Editing a minibinder against a Penaeus C-type lectin domain

The surface this binder covers is a patchwork of helix, strand and loop, with aromatic rings and prolines set among polar and acidic side chains. It belongs to a C-type lectin domain-containing protein from Penaeus, and the sequence shown may be just one domain. Every structure and binding change here is computed, with no measurement to confirm it.

Target: MYLGVLLTVALVLSTASASHCPTGYQSILGKCIQVVIAASFGEFPIRWEVARSGCKERGGDLVSLSPPELLEHVSRYIDATYPGHIANDYTFWVGGQTVGSGWQWLNGDKLSVKSNLWVPNLPPKNSDATWYTLLVPADPTTPRRYLNVGGPSSQSPAYICQA

Starting binder, 73 residues: MDVLLEVAFSFADEDATAEVEREGDRVVKVTITLSDGGRYELKYDPEFDFILIRYYDKDGWHDFYVRPVRRLR

Backbone model:
């Protein structure tokens, strides 16, 4: 009388609910996330607006690292997934930008200038400048990656999308 | 004009130091430290064939990317 157990196992195997993220996206802290290495698609390191368009073509937008715990989980995902020359050397475009005198994520959530997500002494105080966010390379002396900034001409070899 | 070239080179290189990191015979990183505290790190990415130049100053760091030129012509 084990048919119920076998059917339960088969039903569990047939529940592909873990694949509800769009193709190419991974579930991280309940969000659909895709790390994109631009050069693996034939692109030289790219500017933020080009990275944003790349995410749009992939059915998403640049990732909003909100809530803050998502940054830590995404950081661990990068460390577990990519070799050292990517994980330890690359920056990654993410979806924070200046809006007026402050900062916002693309999903509309506020990004506080006092957030502990920033590299120390960042963000810059120049509220008239256009700035975008980068996730920095791994550093063995810190528990996770931090946010750095880039301007409209800055380049990064990688970016992170959210669907 | 050798004296002029030698003086210009001496001032450009006066306090700079270079450290080379290797894996076997392969250079994987060059670090150049300037007297003003500025620092350049140059890394070749063999998978994607570019050079990352990371330059540090007192306020942060900035990345530059260069594609190596191959002399095949």
């Amino acid at each position: 009388m084990y048919l119920g157990v076998l059917l339960t196992v088969a039903l569990v195997l047939s529940t592909a609910s873990a694949s509800h993220c769009p193709t190419g996206y991974q579930s991280i802290l309940g969000k659909c996330i895709q790390v994109v290495i631009a050069a693996s698609f034939g692109e030289f390191p790219i500017r933020w607006e080009v990275a944003r368009s790349g995410c749009k073509e992939r059915g998403g937008d640049l990732v909003s690292l909100s809530p803050p715990e998502l940054l830590e989980h995404v950081s661990r995902y990068i460390d577990a997934t990519y070799p050292g020359h990517i994980a330890n050397d690359y920056t990654f475009w993410v979806g924070g930008q200046t809006v007026g005198s402050g900062w916002q994520w693309l999903n509309g959530d506020k990004l506080s200038v006092k957030s502990n997500l920033w590299v120390p002494n960042l963000p810059p105080k120049n509220s008239d400048a256009t700035w975008y966010t980068l996730l920095v390379p791994a550093d063995p002396t810190t528990p996770r990656r931090y946010l750095n900034v880039g301007g409209p001409s800055s380049q990064s070899p990688a970016y992170i999308c959210q669907a | 004009m050798d004296v002029l070239l030698e003086v210009a080179f001496s001032f450009a290189d006066e306090d700079a130091t270079a450290e080379v990191e290797r894996e076997g015979d392969r250079v994987v990183k060059v670090t150049i430290t300037l007297s003003d505290g500025g620092r350049y790190e140059l890394k070749y990415d063999p998978e994607f064939d570019f050079i990352l130049i990371r330059y540090y100053d007192k306020d942060g760091w900035h990345d530059f990317y260069v594609r190596p030129v191959r002399r095949l012509r």

The binder meets the target through its third, fourth and fifth strands and a connecting loop. Each design edits the running best, initially the starting binder. Edits come in pairs, which makes credit hard to assign, and the residues replaced are always the binder's.

We begin with glutamine in place of Pro46 and tyrosine in place of Trp61. What these edits do to predicted binding is strengthen it. On the fifth strand, tryptophan rests against the target's Thr91, Val136 and Pro137, whereas the smaller tyrosine only grazes these and Asn148. The binder's Tyr65 picks up target Ser156. Loop position 46 has no lasting contact either way, so the contacts hardly explain the gain. Both edits are carried forward.

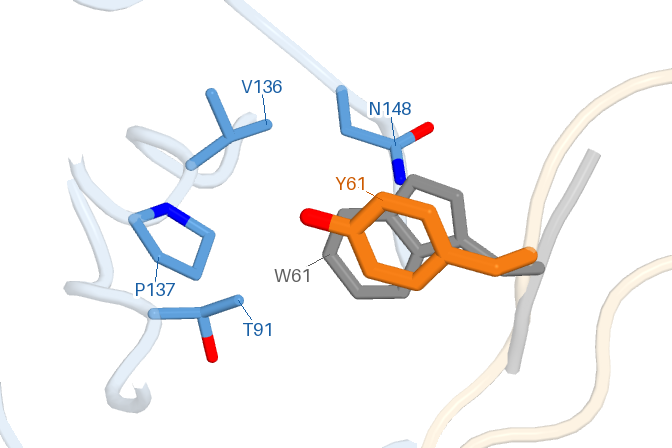
Tyrosine in place of Trp61 near target Thr91, Val136, Pro137 and Asn148, with the old side chain gray, the new one orange and target residues blue. Dashes in these pictures mark polar contacts in a single prediction; the text goes by what most predictions agree on, which may be fewer bonds.

With proline in place of Val27 and phenylalanine in place of Asp63, modelled engagement of the target intensifies. Position 27, on the second strand, stays clear of the target. On the fifth, aspartate just brushes target Thr91, while phenylalanine settles onto Thr91, Val136 and Pro137, a largely nonpolar patch that plausibly prefers a ring to a charge. The binder's Arg54 also gains a salt bridge to target Asp139 and moves its hydrogen bond from the backbone of Asp89 to that of Asn88. This becomes the running best.

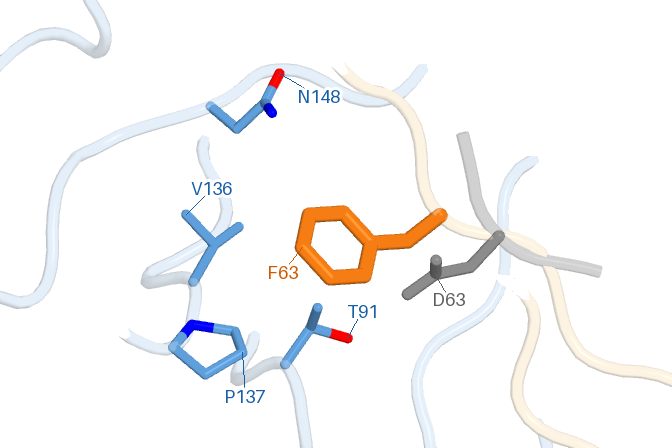
Phenylalanine in place of Asp63, beside target Thr91, Val136, Pro137 and Asn148.

Next come leucine in place of Asp45 and tryptophan in place of Glu47. Per the model, binding moves sharply downward. In the running best, Asp45 on the third strand hydrogen-bonds to target His85 and Tyr90, and Glu47 in the following loop to His85. Neither replacement can accept those bonds, a possible cause, though no reliable pose emerges to inspect. Neither edit is kept.

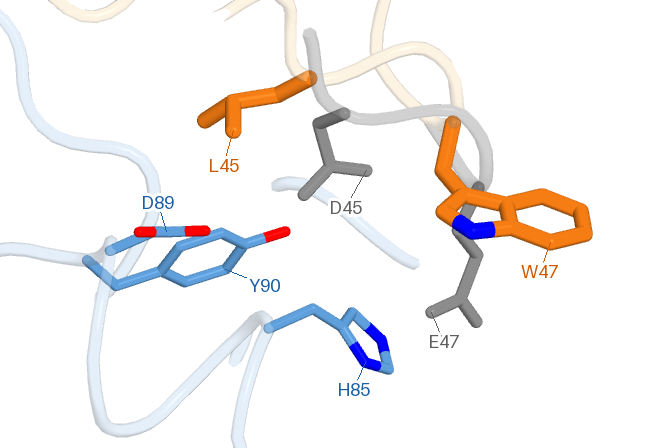
Leucine in place of Asp45 and tryptophan in place of Glu47, with target His85, Asp89 and Tyr90.

After isoleucine in place of Leu52 and aspartate in place of Arg54, predicted binding deteriorates greatly. On the fourth strand, Leu52 normally lies against target Asp89 and Tyr90, while Arg54 pairs with Asp139. Aspartate would bring like charges together, but the model cannot place this binder confidently, so repulsion remains an inference. Both edits are dropped.

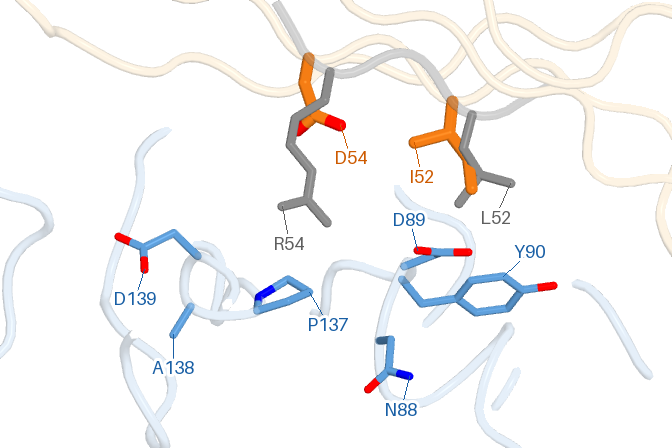
Isoleucine in place of Leu52 and aspartate in place of Arg54, with target Asn88, Asp89, Tyr90 and Asp139.

Now take valine in place of Thr31 and proline in place of Gln46. What they do to computed binding is weaken it severely. Neither position holds a contact before or after, yet the binder's Asp45 loses its bond to target His85, and Arg54 its links to Asn88 and Asp139. Restoring proline may constrain the loop between Asp45 and Glu47. That would fit the first design, though the second-strand valine could also contribute. The running best stands.

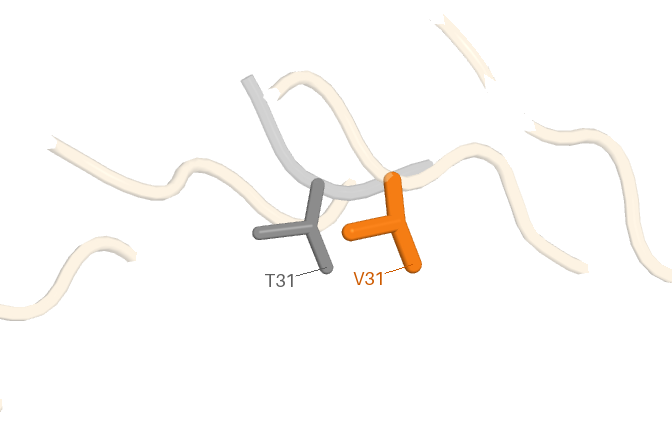
Valine in place of Thr31, with no target residue near enough to draw.

With leucine in place of Asp45 and methionine in place of Asp59, predicted engagement wanes drastically. No dependable pose results. Asp59 sits in a loop without a steady target partner, so suspicion falls on the loss of Asp45's bonds to target His85 and Tyr90, as in the earlier leucine design. The pair is discarded.

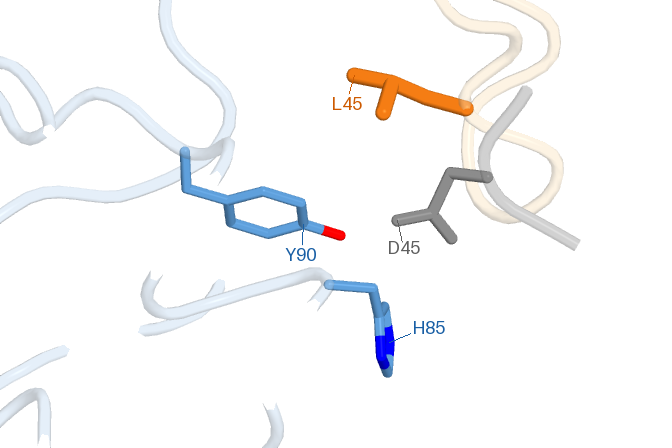
Leucine in place of Asp45, beside target His85 and Tyr90.

Per the model, binding after isoleucine in place of Glu41 and alanine in place of His62 moves upward. Position 41, on the third strand, remains out of contact. The binder shifts, and Ala62 takes over from Tyr61 a backbone hydrogen bond to target Asn148, where His62 had no steady contact. The binder's Tyr61 leaves target Val119 and Val136 for Asn121, and its Phe64 gains Thr91 and Val136. A backbone bond needs no particular side chain, so alanine may simply let the fifth strand reseat. This is the new running best.

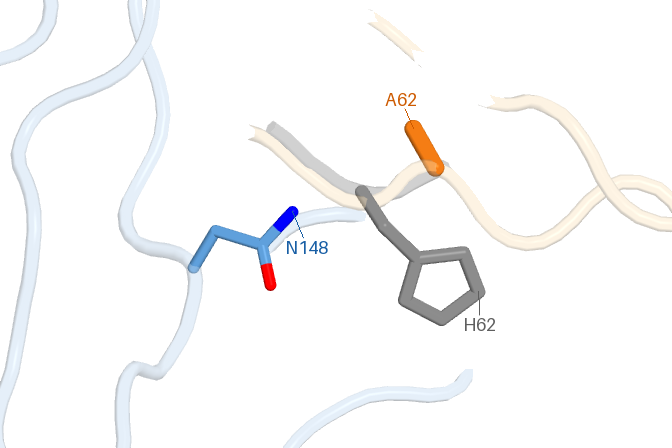
Alanine in place of His62, beside target Asn148.

After histidine in place of Arg54 and phenylalanine in place of Leu72, modelled binding deteriorates steeply. Histidine, shorter and mostly uncharged, gives up the salt bridge to target Asp139 and only skims Asp89 and Thr91. The binder's Tyr56 also loses its hydrogen bond to Asp139, and Phe64 its contact with Pro137. Position 72, near the chain's end, has no steady contact, making the arginine's loss the likelier cause. Neither edit survives.

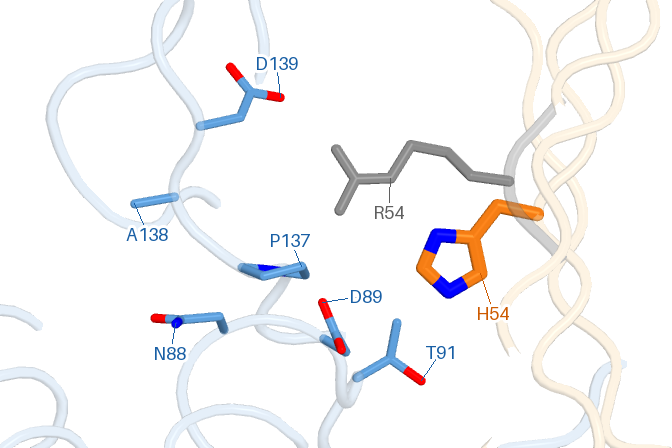
Histidine in place of Arg54, with target Asp89, Thr91 and Asp139.

Another design combines histidine in place of Arg54 with phenylalanine in place of Tyr61. What this does to predicted binding is weaken it greatly. The binder shifts, and the ring at 61, now without its hydroxyl, trades target Asn121 for Pro124. Again both Arg54's and Tyr56's links to target Asp139 vanish, suggesting that the two depend on the arginine. The running best is unchanged.

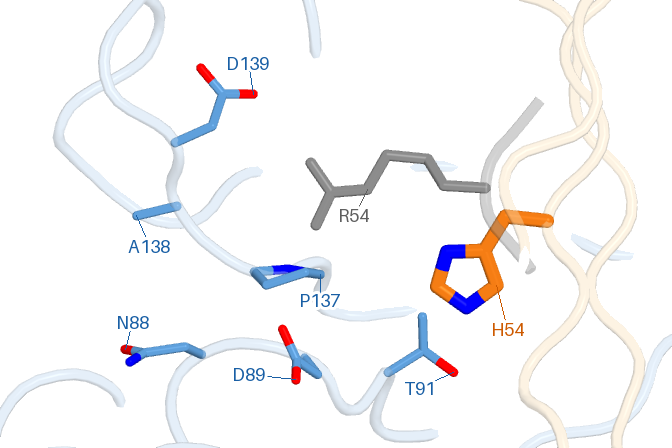
Histidine in place of Arg54, shown with target Asn88, Pro137 and Asp139.

With arginine in place of Glu47 and methionine in place of Leu52, computed engagement wanes markedly. Arginine, a donor where glutamate was an acceptor, scarcely reaches target His85. Methionine retains leucine's contacts with target Tyr90 and Pro157 but not Asp89. In the shifted pose, the binder's Asp45 loses its His85 bond and Phe48 leaves Ile37. Either edit could be responsible, and both are set aside.

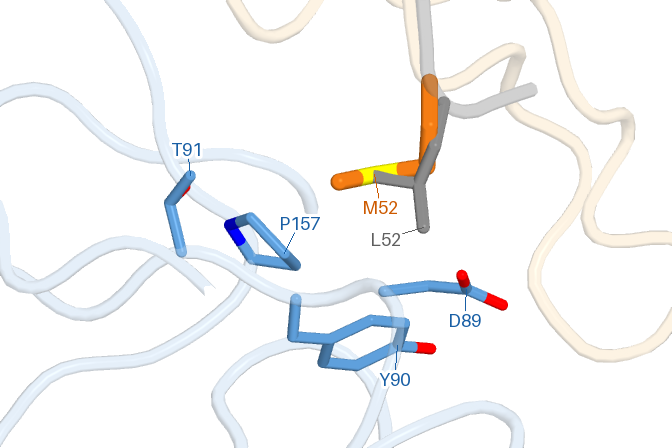
Methionine in place of Leu52, with target Asp89, Tyr90, Thr91 and Pro157.

Per the model, binding after alanine in place of Tyr61 and methionine in place of Phe64 moves far downward. Alanine gives up target Asn121 and only grazes Leu122 and Asn148. Methionine keeps Thr91 but exchanges Val136 and Pro137 for Leu134. The pose shifts and the binder's Tyr56 loses target Asp139. Removing two rings probably costs the fifth strand its broad, flat contacts. The edits are not retained.

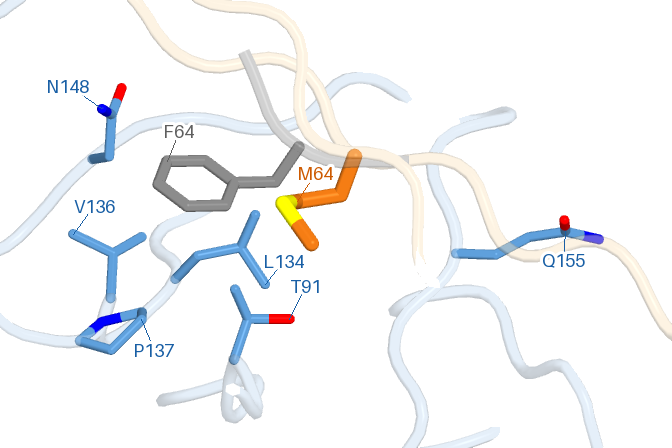
Methionine in place of Phe64, with target Thr91, Leu134, Val136 and Pro137.

After histidine in place of Phe48 and alanine in place of Val66, predicted binding deteriorates substantially. In the loop, phenylalanine covers target Ile37, Ala39 and Ser40. Histidine keeps Ala39 and hydrogen-bonds to Ser40 and Tyr90, but loses Ile37. On the fifth strand, alanine keeps target Phe44 and loses Ser156. New hydrogen bonds must compete with water, and these apparently do not repay the lost packing. The running best stays.

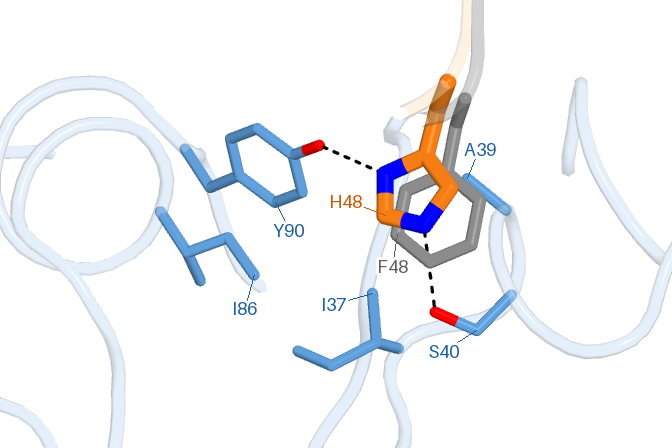
Histidine in place of Phe48, with target Ile37, Ala39, Ser40 and Tyr90.

Consider aspartate in place of Glu47 and arginine in place of Phe64. What they do to modelled binding is weaken it sharply. The shorter acid preserves glutamate's bond to target His85. Arginine, however, abandons Thr91, Val136 and Pro137 and merely brushes Asn148. The binder shifts, and its Asp45 loses the bond to His85. A charge unsuited to the nonpolar patch seems the likelier explanation, but neither edit goes forward.

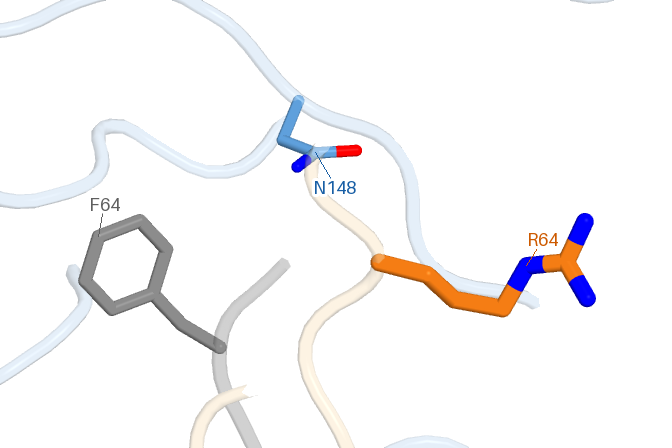
Arginine in place of Phe64 near target Asn148, with the old binder laid onto the new pose.

With lysine in place of Glu47 and alanine in place of Leu72, predicted engagement wanes steeply. Lysine loses both the hydrogen bond and the packing against target His85, while position 72 stays out of contact. Together with the arginine design, this suggests that His85 favors an acceptor over a positive charge. Both edits are dropped.

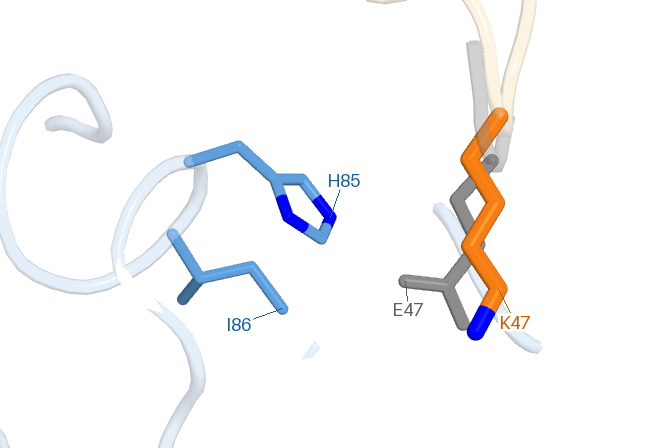
Lysine in place of Glu47, with target His85 and Ile86.

Per the model, binding after tyrosine in place of Arg54 and methionine in place of Phe64 moves strongly downward. Tyrosine bonds to the backbone of target Asp89 and rests on Pro137, but cannot form a salt bridge with Asp139. Methionine keeps Thr91 and swaps Val136 and Pro137 for Pro157. As the binder shifts, its Tyr56 loses target Asp139 and its Asp45 the bond to His85. The new contacts seem poor substitutes, and the running best stands.

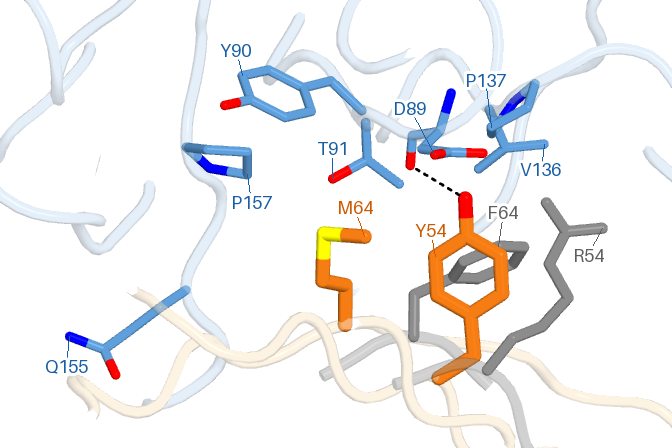
Tyrosine in place of Arg54 and methionine in place of Phe64, with target Asp89, Thr91, Val136, Pro137 and Pro157.

After tyrosine in place of Phe64 and leucine in place of Pro68, computed binding deteriorates greatly. Tyrosine keeps target Thr91 and Val136 but loses Pro137. Leucine, farther along the fifth strand, touches target Phe44 and Pro45 just as proline does. So small a contact change hardly explains the drop, though an awkward hydroxyl or lost backbone rigidity might. Neither edit is kept.

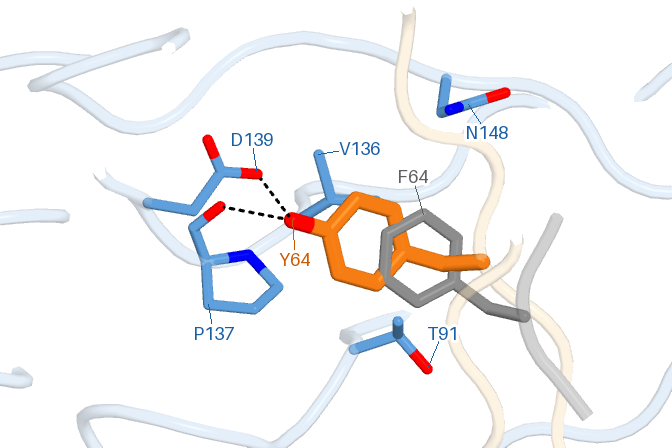
Tyrosine in place of Phe64, with target Thr91, Val136 and Pro137.

Then come leucine in place of Phe50 and threonine in place of Leu72. What they do to predicted binding is strengthen it. On the fourth strand, phenylalanine presses against target Phe44, Tyr90 and Pro157, whereas leucine only grazes the latter two. Position 72 still has no steady partner. Elsewhere, the binder's Asp45 now packs against target His85, its Arg54 bonds to the backbone of Ala138, and its Val66 reaches Pro45. Less bulk at 50 may let these settle closer. This becomes the running best.

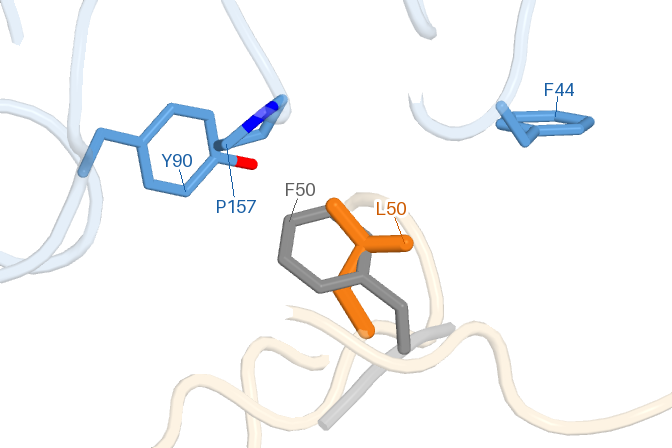
Leucine in place of Phe50, with target Phe44, Tyr90 and Pro157.

With alanine in place of Leu52 and histidine in place of Arg54, modelled engagement wanes drastically. The complex has no trustworthy pose. Alanine is probably too small to cover target Asp89 and Tyr90 as leucine does, and histidine is unlikely to reproduce arginine's links to Asn88, Ala138 and Asp139. Both edits are discarded.

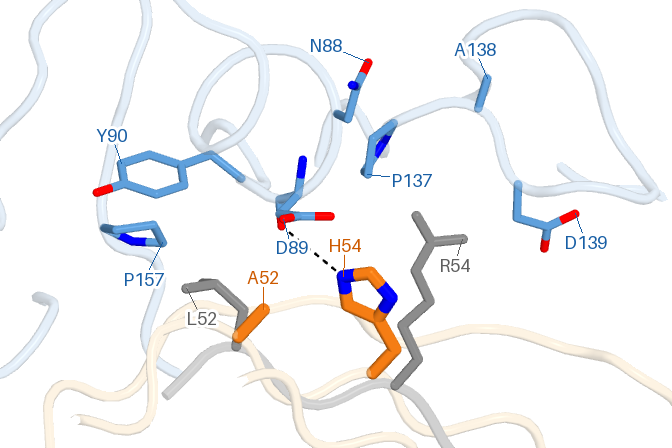
Alanine in place of Leu52 and histidine in place of Arg54, with target Asn88, Asp89, Tyr90, Ala138 and Asp139.

The best design overall carries Pro27, Ile41, Gln46, Leu50, Tyr61, Ala62, Phe63 and Thr72. It is predicted to bind far better than the starting binder, with a confidently modelled interface.

Its sequence: MDVLLEVAFSFADEDATAEVEREGDRPVKVTITLSDGGRYILKYDQEFDLILIRYYDKDGYAFFYVRPVRRTR

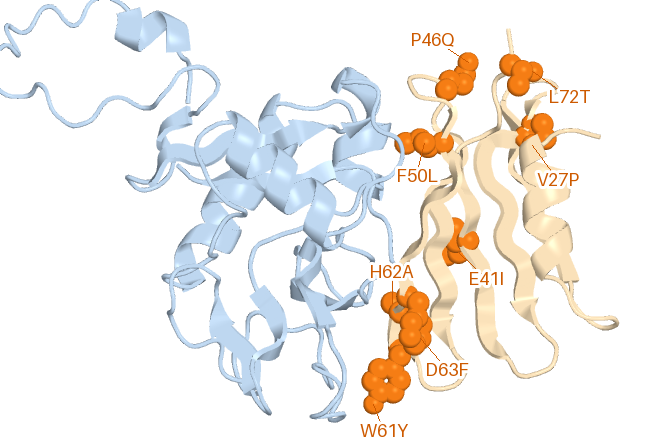
The whole final complex, with the target pale blue, the binder pale orange and side chains that differ from the start as orange spheres.

What does this target want from a binder? For polar contacts, the predictions favor acids at binder positions 45 and 47, facing target Tyr90 and His85, and Lys43 paired with target Asp89, although that lysine is never varied. They favor arginine at 54, reaching target Asp139 and the backbones of Asn88 and Ala138, with binder Tyr56 also bonding to Asp139.

For packing, they favor Phe48 over target Ile37, Ala39 and Ser40, Leu52 against Asp89 and Tyr90, and Phe64 on Thr91, Val136 and Pro137. The binder's Tyr61 rests on target Asn121, its Ala62 backbone bonds to Asn148, and its Val66 and Pro68 cover Pro45. Bulk is not always an advantage, since smaller residues at 50 and 62 accompany predicted gains.

The predictions argue against leucine at 45, proline at 46, positive charge at 47, histidine at 48, and every tested replacement of Leu52, Arg54 or Phe64. Because edits always come in pairs, these preferences are firmest where they recur with different partners, as they do for Arg54 and Phe64.